The target is a BlaI/MecI/CopY family transcriptional regulator from Streptomyces.

Target sequence: MRGRQERPRRRGQGELETQVLSVLREAPGPVDTEWVRERLGGPLAYTTVITVLTRLLAKGVVTREKEGRSFVWTAAADEARLAALRMRRVLDGESDREAVLAGFVAELSPDDEQVLRELLRQAEEPEG

Starting minibinder sequence: MREYAEILAYYHRNGQRDKFDSFYIKTVNESDDPEFLAFFADAFDALENYGPDSKEFKAYLAQ

Predicted starting complex, target first:
């Protein structure tokens, strides 16, 4: 989705997205939609909270896991993780992913290149 | 994508709130496609804010 201009009309939506992210970051772990709705306060419809969570999911700033018949939600851990999720989506959207990776590597600073080498070495060990 | 938004609009136009809500929730829960999820959330908001016959909602259908 490239079109940022397709945003909602209401100004409160950006504020609600921020509030939902704040609530999820304070959560002790994955939480369901009702937990989030309870923390937001006010008379919010369940579908309103689902819609905000869905927008955040589409942006890659939250994740969800199926637990029984419903989902539990988790904020992406930090700014770096959010950036990594966005990079993953860019890569997955390209048929010529090798060309994309080659271009990315060519643009790396020497410091970033060294960090990447070390991280790739570490990533060959399962972390779970 | 347009077919799902048109079904949602049908329930809204006919005042079928329970079906509107359940169809929306089920559809969102069954998709992992970020492009579709962003589209569908926008369609839901356009319906809630402006209605199924609004130019705002029709713009989402036309892209």
């Amino acid at each position: 989705m490239r079109g940022r201009q397709e945003r909602p009309r209401r100004r409160g939506q950006g504020e609600l997205e921020t509030q939902v992210l704040s609530v999820l970051r304070e959560a002790p772990g994955p939480v369901d939609t009702e937990w989030v709705r309870e923390r937001l306060g006010g008379p919010l419809a369940y579908t309103t909270v689902i819609t905000v969570l869905t927008r955040l999911l589409a942006k890659g700033v939250v994740t969800r896991e199926k637990e029984g018949r419903s989902f539990v939600w988790t904020a992406a851990a930090d700014e770096a993780r959010l950036a990594a999720l966005r990079m993953r989506r860019v890569l997955d959207g390209e048929s010529d992913r090798e060309a994309v990776l080659a271009g990315f590597v060519a643009e790396l600073s020497p410091d970033d290149e060294q960090v990447l080498r070390e991280l790739l070495r570490q990533a060959e060990e399962p972390e779970g | 994508m347009r077919e799902y938004a048109e079904i949602l609009a049908y329930y809204h136009r006919n005042g079928q709130r329970d079906k509107f809500d359940s169809f929306y929730i089920k559809t969102v829960n069954e998709s992992d496609d970020p492009e579709f999820l962003a589209f569908f959330a926008d369609a839901f908001d356009a319906l809630e804010n402006y209605g199924p016959d609004s130019k705002e909602f029709k713009a989402y259908l036309a892209q």

Binding has not been measured for these designs, and every structure and outcome described here is a computed prediction.

## Trial 1: D45E

The change D45E lengthens an acidic side chain on the binder's helix 3, where D45 forms a salt bridge with target R55. If tested, it should come out level with the starting design, which is the first incumbent, or best design so far. E45 keeps the salt bridge and also rests against target T51. The charge probably matters more than the extra reach, and D45 stays.

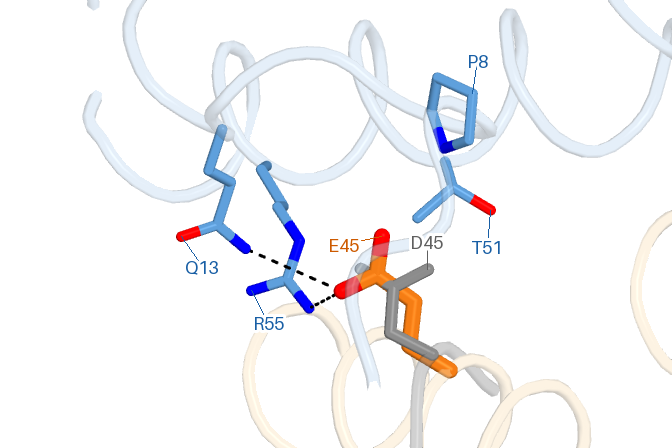
D45E, with the old side chain in gray, the new one in orange, and target residues including T51 and R55 in blue. The close-ups each come from a single predicted structure, whose polar contacts are dashed; the text goes by what most predictions agree on, which may be fewer bonds.

## Trial 2: A41Y

A41, on the same binder helix, lies against target R55 and hydrogen-bonds to it through the backbone. After A41Y, the binder is predicted to show a large loss in affinity relative to the incumbent. No reliable bound arrangement emerges, so there are no new contacts to read. A backbone this close to the target probably leaves no room for an aromatic ring, and alanine stays.

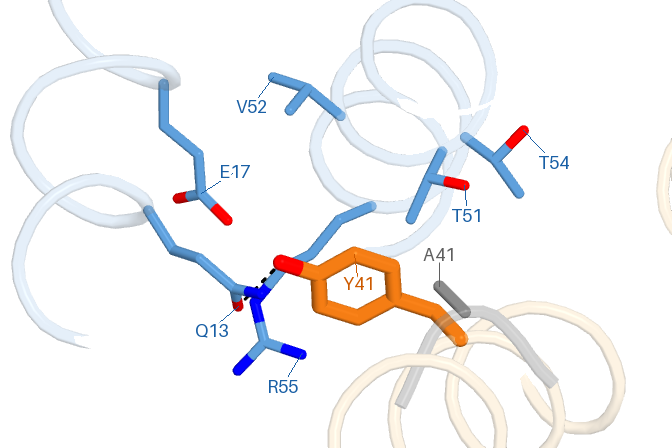
A41Y among target residues including T51, V52, T54 and R55.

## Trial 3: Y24F

Y24, on binder helix 2, both touches target T51 and hydrogen-bonds to it. Should the binder carry Y24F, which removes the hydroxyl, its predicted affinity holds steady. F24 gives up the hydrogen bond but sits against target I50 and T51. Either the bond contributes little or the added nonpolar contact makes up for it. The incumbent keeps Y24.

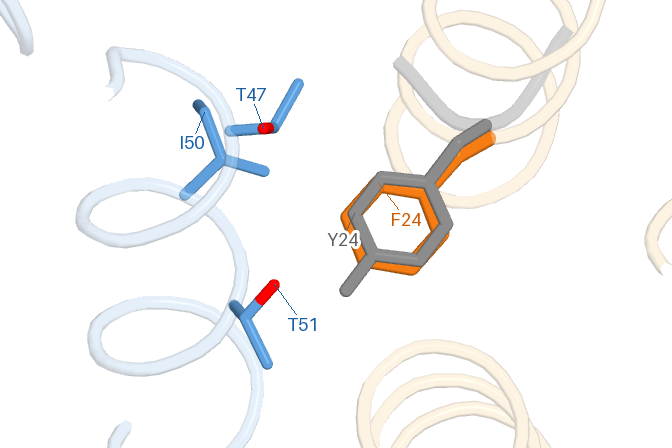
Y24F beside target T47, I50 and T51.

## Trial 4: A38M

A38M replaces an alanine on binder helix 3 that only grazes target A58. The computed verdict is that this change stabilizes binding, and the variant becomes the incumbent. M38 reaches across target R55, A58 and K59. Arginine and lysine have hydrocarbon stems beneath their charged tips, and a flexible methionine probably covers nonpolar surface there that alanine is too short to reach.

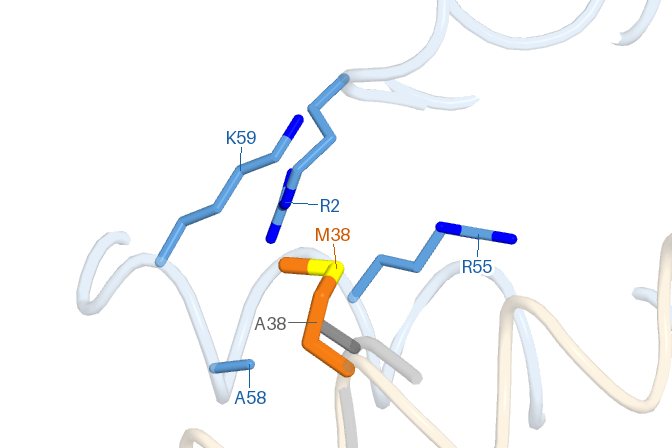
A38M with target R55, A58 and K59.

## Trial 5: D45E

D45E returns on a binder that now carries M38, with D45 still paired with target R55. As for binding, the variant is expected to hold the target about as tightly as the incumbent does. E45 again keeps the salt bridge and touches target T51, while binder F44 loses its contact with that threonine. One contact may simply replace another, and the change is not kept.

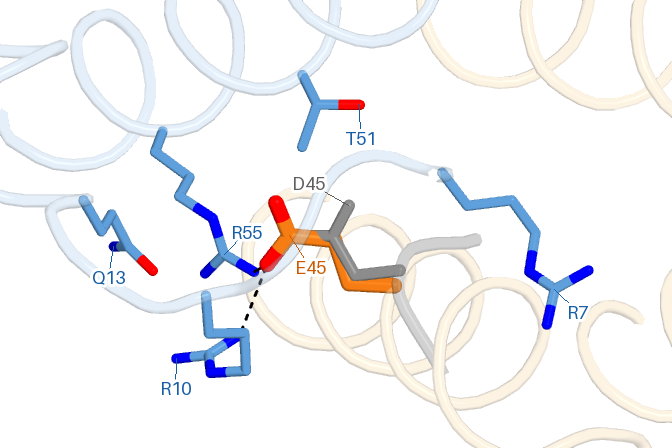
D45E near target residues including Q13, T51 and R55.

## Trial 6: F44Y

F44Y adds a hydroxyl to a ring on binder helix 3 that rests on target T47 and T51. If this change is tested, it should finish even with the incumbent. Y44 touches target T47 and gains a hydrogen bond to it, but no longer lies against T51. The polar gain plausibly offsets the lost packing, and F44 stays.

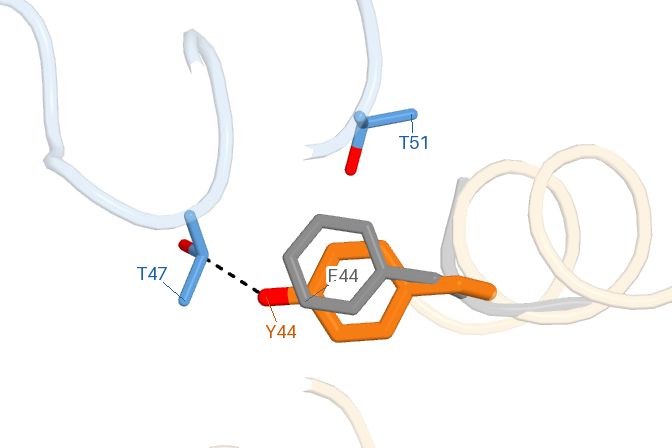
F44Y beside target T47 and T51.

## Trial 7: L37Y

L37, on binder helix 3, nestles against target T54 and L57. After L37Y, the modelled affinity falls far below the incumbent's, and the change is dropped. Yet Y37 keeps both contacts, adds target A58 and R64, and hydrogen-bonds to R64. These contacts do not explain the loss. The larger, more rigid side chain may strain a fit that suits leucine, so touching more residues need not mean fitting better.

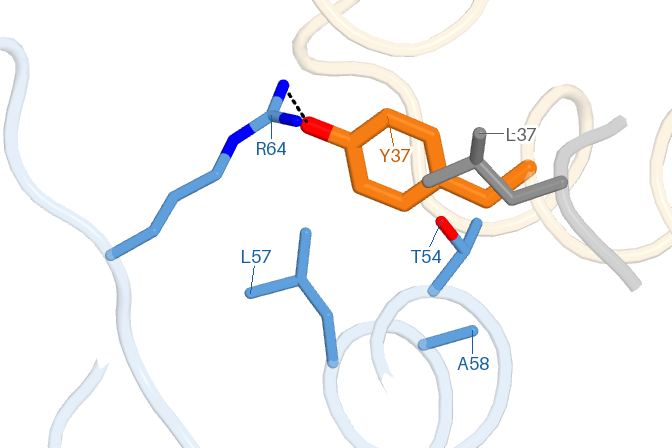
L37Y with target T54, L57, A58 and R64.

## Trial 8: Y24G

In the incumbent, binder Y24 lies against target T47 and T51 and hydrogen-bonds to T51. Should the binder carry Y24G, its affinity is predicted to fall sharply, so tyrosine stays. G24 makes no lasting contact with the target. Set beside the tolerated Y24F, this suggests that the ring is the valuable part of the residue. Glycine's flexibility may also weaken helix 2.

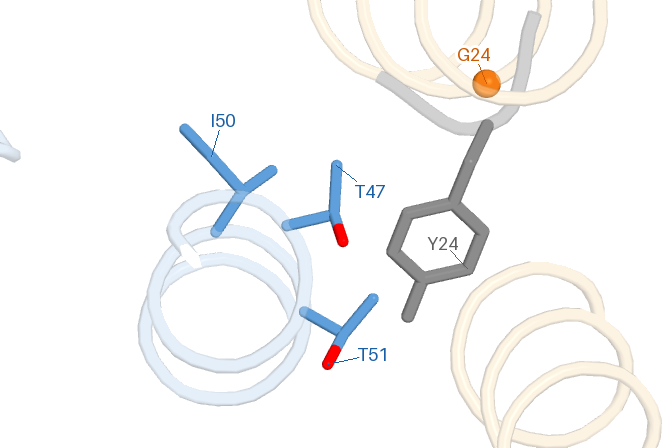
Y24G beside target T47, I50 and T51.

## Trial 9: L37T

L37T puts a shorter, polar side chain in place of the binder leucine that meets target T54 and L57. The predicted verdict is that it strongly destabilizes binding, and leucine stays. T37 reaches only T54. Nearby, binder D32 loses its salt bridge to target R64, while binder N29 gains a backbone hydrogen bond to that arginine. With both tyrosine and threonine faring badly, the site seems to need leucine's particular size, shape and nonpolar character.

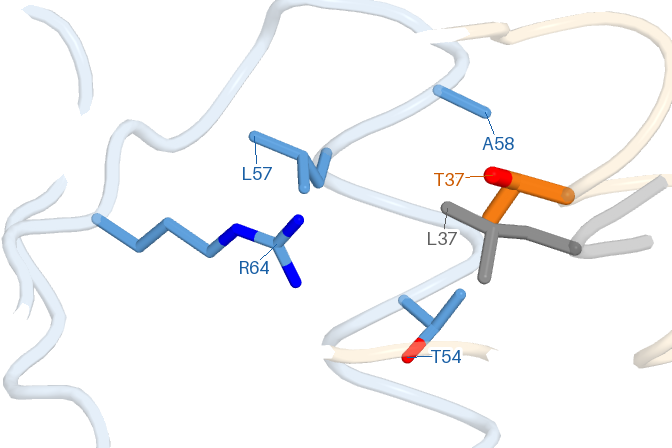
L37T with target T54, L57, A58 and R64.

## Trial 10: A41Y

A41Y is now tried alongside M38, with binder A41 still touching target R55 and bonding to it through the backbone. On this binder too, the change is predicted to make binding far looser, and it is discarded. Once more the binder cannot be placed on the target with confidence. The repeat supports the inference that this position has little space to spare.

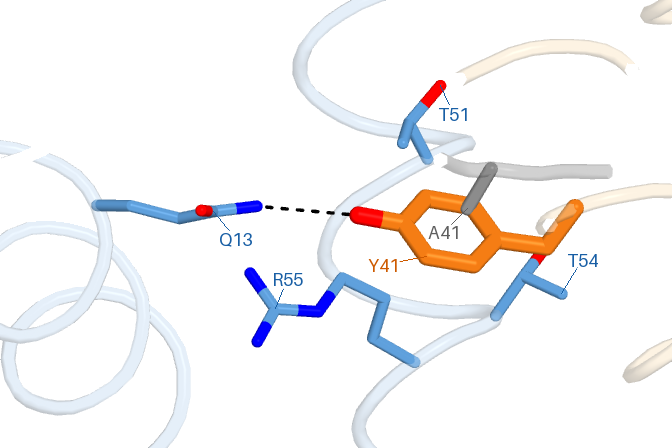
A41Y near target Q13, T51, T54 and R55.

## Trial 11: F40M

F40M swaps a rigid ring for a flexible nonpolar chain on binder helix 3, where F40 has no stable contact with the target. If tested, it should come out ahead of the incumbent, and so it is carried forward with M38. M40 does not engage the target either, which leaves the gain unexplained by contacts. It may alter the binder's internal packing in a way that helps seat L37, A41 and F44.

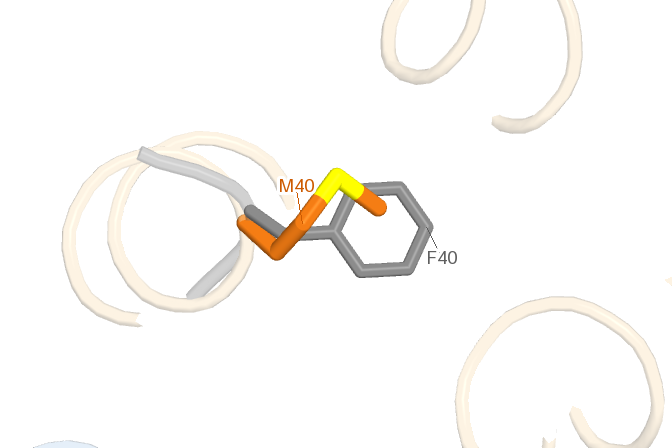
F40M, with no target residue close enough to be drawn.

## Trial 12: E3P

E3 sits near the start of binder helix 1 and makes no persistent target contact. After E3P, the binder is expected to show parity in affinity with the incumbent, which keeps E3. P3 likewise stays out of the interface. Proline usually disrupts the middle of a helix, but it is often tolerated in the first turn, which may be why it costs nothing evident here.

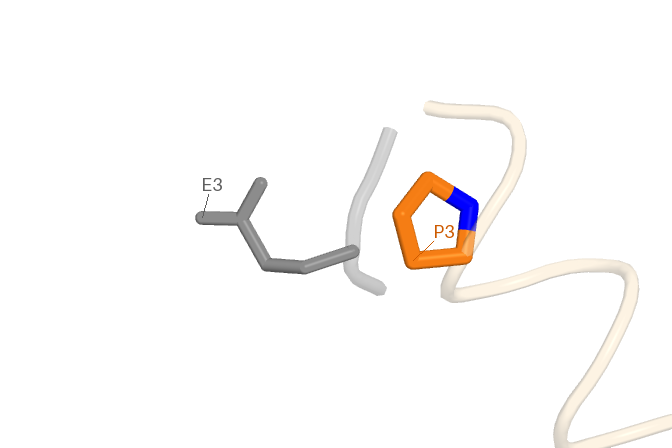
E3P, with no target residue near enough to show.

## Trial 13: S31T

S31, in the binder loop between helices 2 and 3, shares a backbone hydrogen bond with target R64. Should the binder carry S31T, its computed affinity stays about where it is. T31 makes the same bond, which is probably indifferent to an extra methyl group on the side chain. S31 remains.

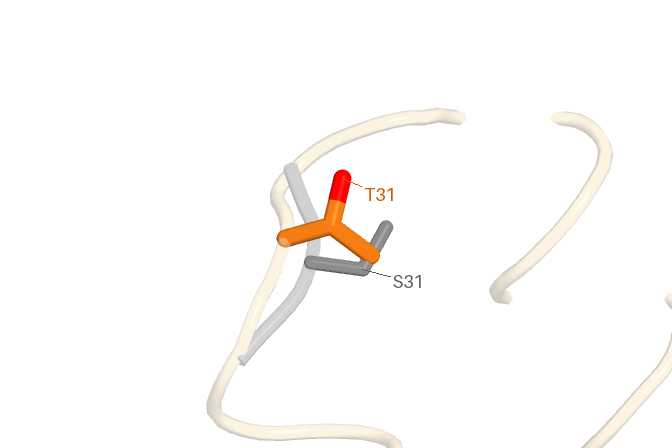
S31T, shown without target residues because none is close enough.

## Trial 14: E48W

E48W places a large aromatic group on binder helix 3, where the glutamate has no settled partner on the target. The modelled verdict is neutral for binding, and the incumbent stands. W48 finds no steady partner either, although binder Y24 now touches target T47 and binder F44 touches target T48. These indirect adjustments appear too minor to matter.

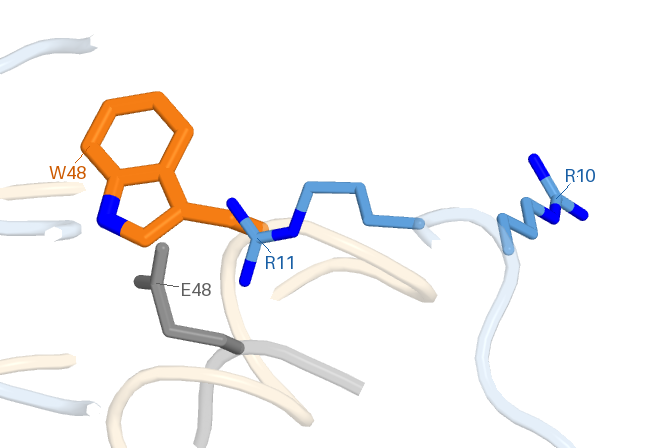
E48W with target R10 and R11.

## Trial 15: Y60V

Y60V puts a smaller, branched side chain on binder helix 4, where Y60 has no lasting contact with the target. With this change, the binder is predicted to hold the target more tightly, and V60 joins M38 and M40 in the incumbent. V60 makes no steady contact either, so the interface offers no explanation. An effect on how helix 4 settles against the rest of the binder is one possibility.

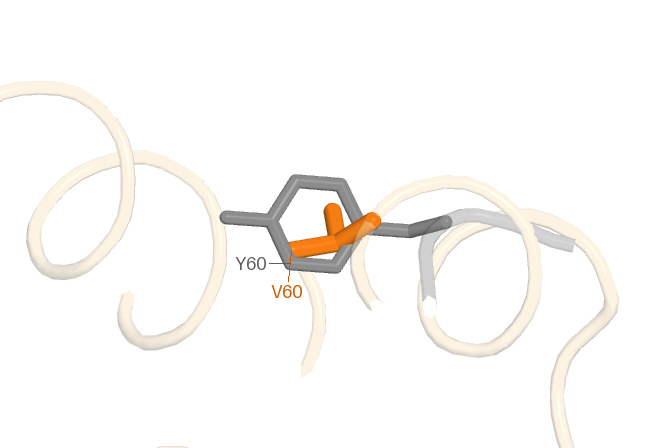
Y60V, with the old binder laid onto the new pose and no target residue close enough to be drawn.

## Trial 16: N49D

N49D adds a negative charge to binder helix 3. N49 touches target R10 in the starting design but has no regular partner in the incumbent. If tested, the variant should come out level with the incumbent, so N49 stays. D49 only brushes target R9, and such a glancing encounter between opposite charges is probably worth little.

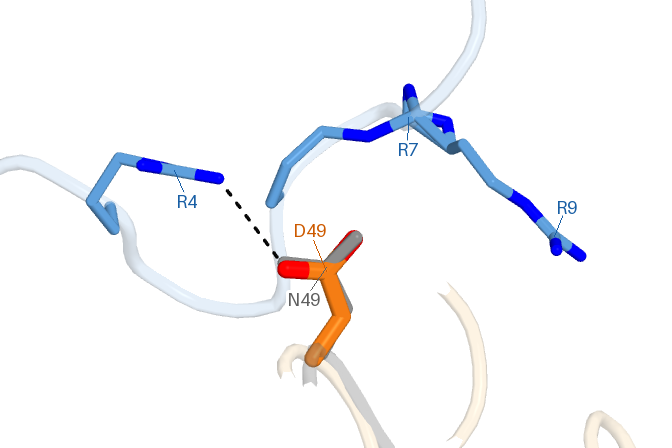
N49D with target R4, R7 and R9.

## Trial 17: H12Y

H12, on binder helix 1, has no sustained contact with the target. After H12Y, the predicted affinity is on a par with the incumbent's, and histidine is retained. Y12 also leaves the target alone, so exchanging these rings probably has little bearing on the interface.

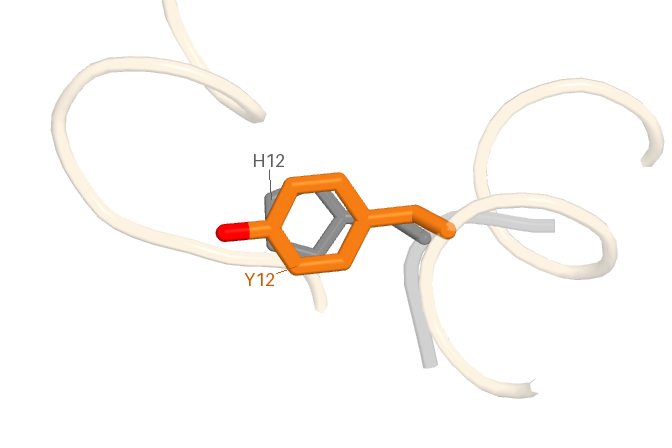
H12Y, with no target residue near enough to appear.

## The final design and what the target favors

The best design overall carries A38M, F40M and Y60V. It is predicted to bind far better than the starting design, and its interface is modelled with confidence.

Final sequence: MREYAEILAYYHRNGQRDKFDSFYIKTVNESDDPEFLMFMADAFDALENYGPDSKEFKAVLAQ

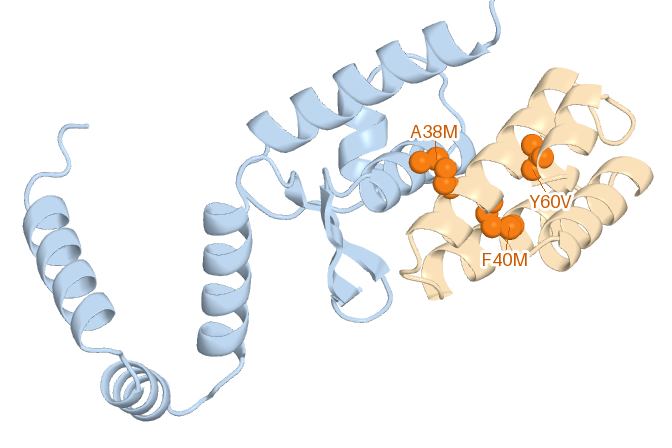
The whole final complex, with the target in pale blue, the binder in pale orange, and the side chains that differ from the start as orange spheres.

The predictions favor a binder that lays helices 2 and 3 against the target's helical surface from Y46 to K59. Binder D21, I25 and V28 cover target Y46, T47 and T54, while binder N29 meets target F71 and binder P34 meets target A58, though none of these positions is varied here. At binder positions 24 and 44, beside target T47 and T51, phenylalanine and tyrosine serve about equally. Leucine is preferred at 37, against target T54 and L57, and the longer methionine is preferred to alanine at 38, across target R55, A58 and K59.

The polar contacts center on target arginines. Target R55 pairs with binder D42 and with either acidic residue at 45, and it bonds to the backbone at 41, where a small side chain appears necessary. Target R64 pairs with binder D32 and shares backbone hydrogen bonds with V28 and with serine or threonine at 31.

Outside the direct contacts, the predictions favor methionine at binder position 40 and valine at 60, perhaps through the binder's own fold. They argue against crowding position 41 with tyrosine, removing the ring at 24, or replacing L37 with either the bulkier tyrosine or the shorter, polar threonine.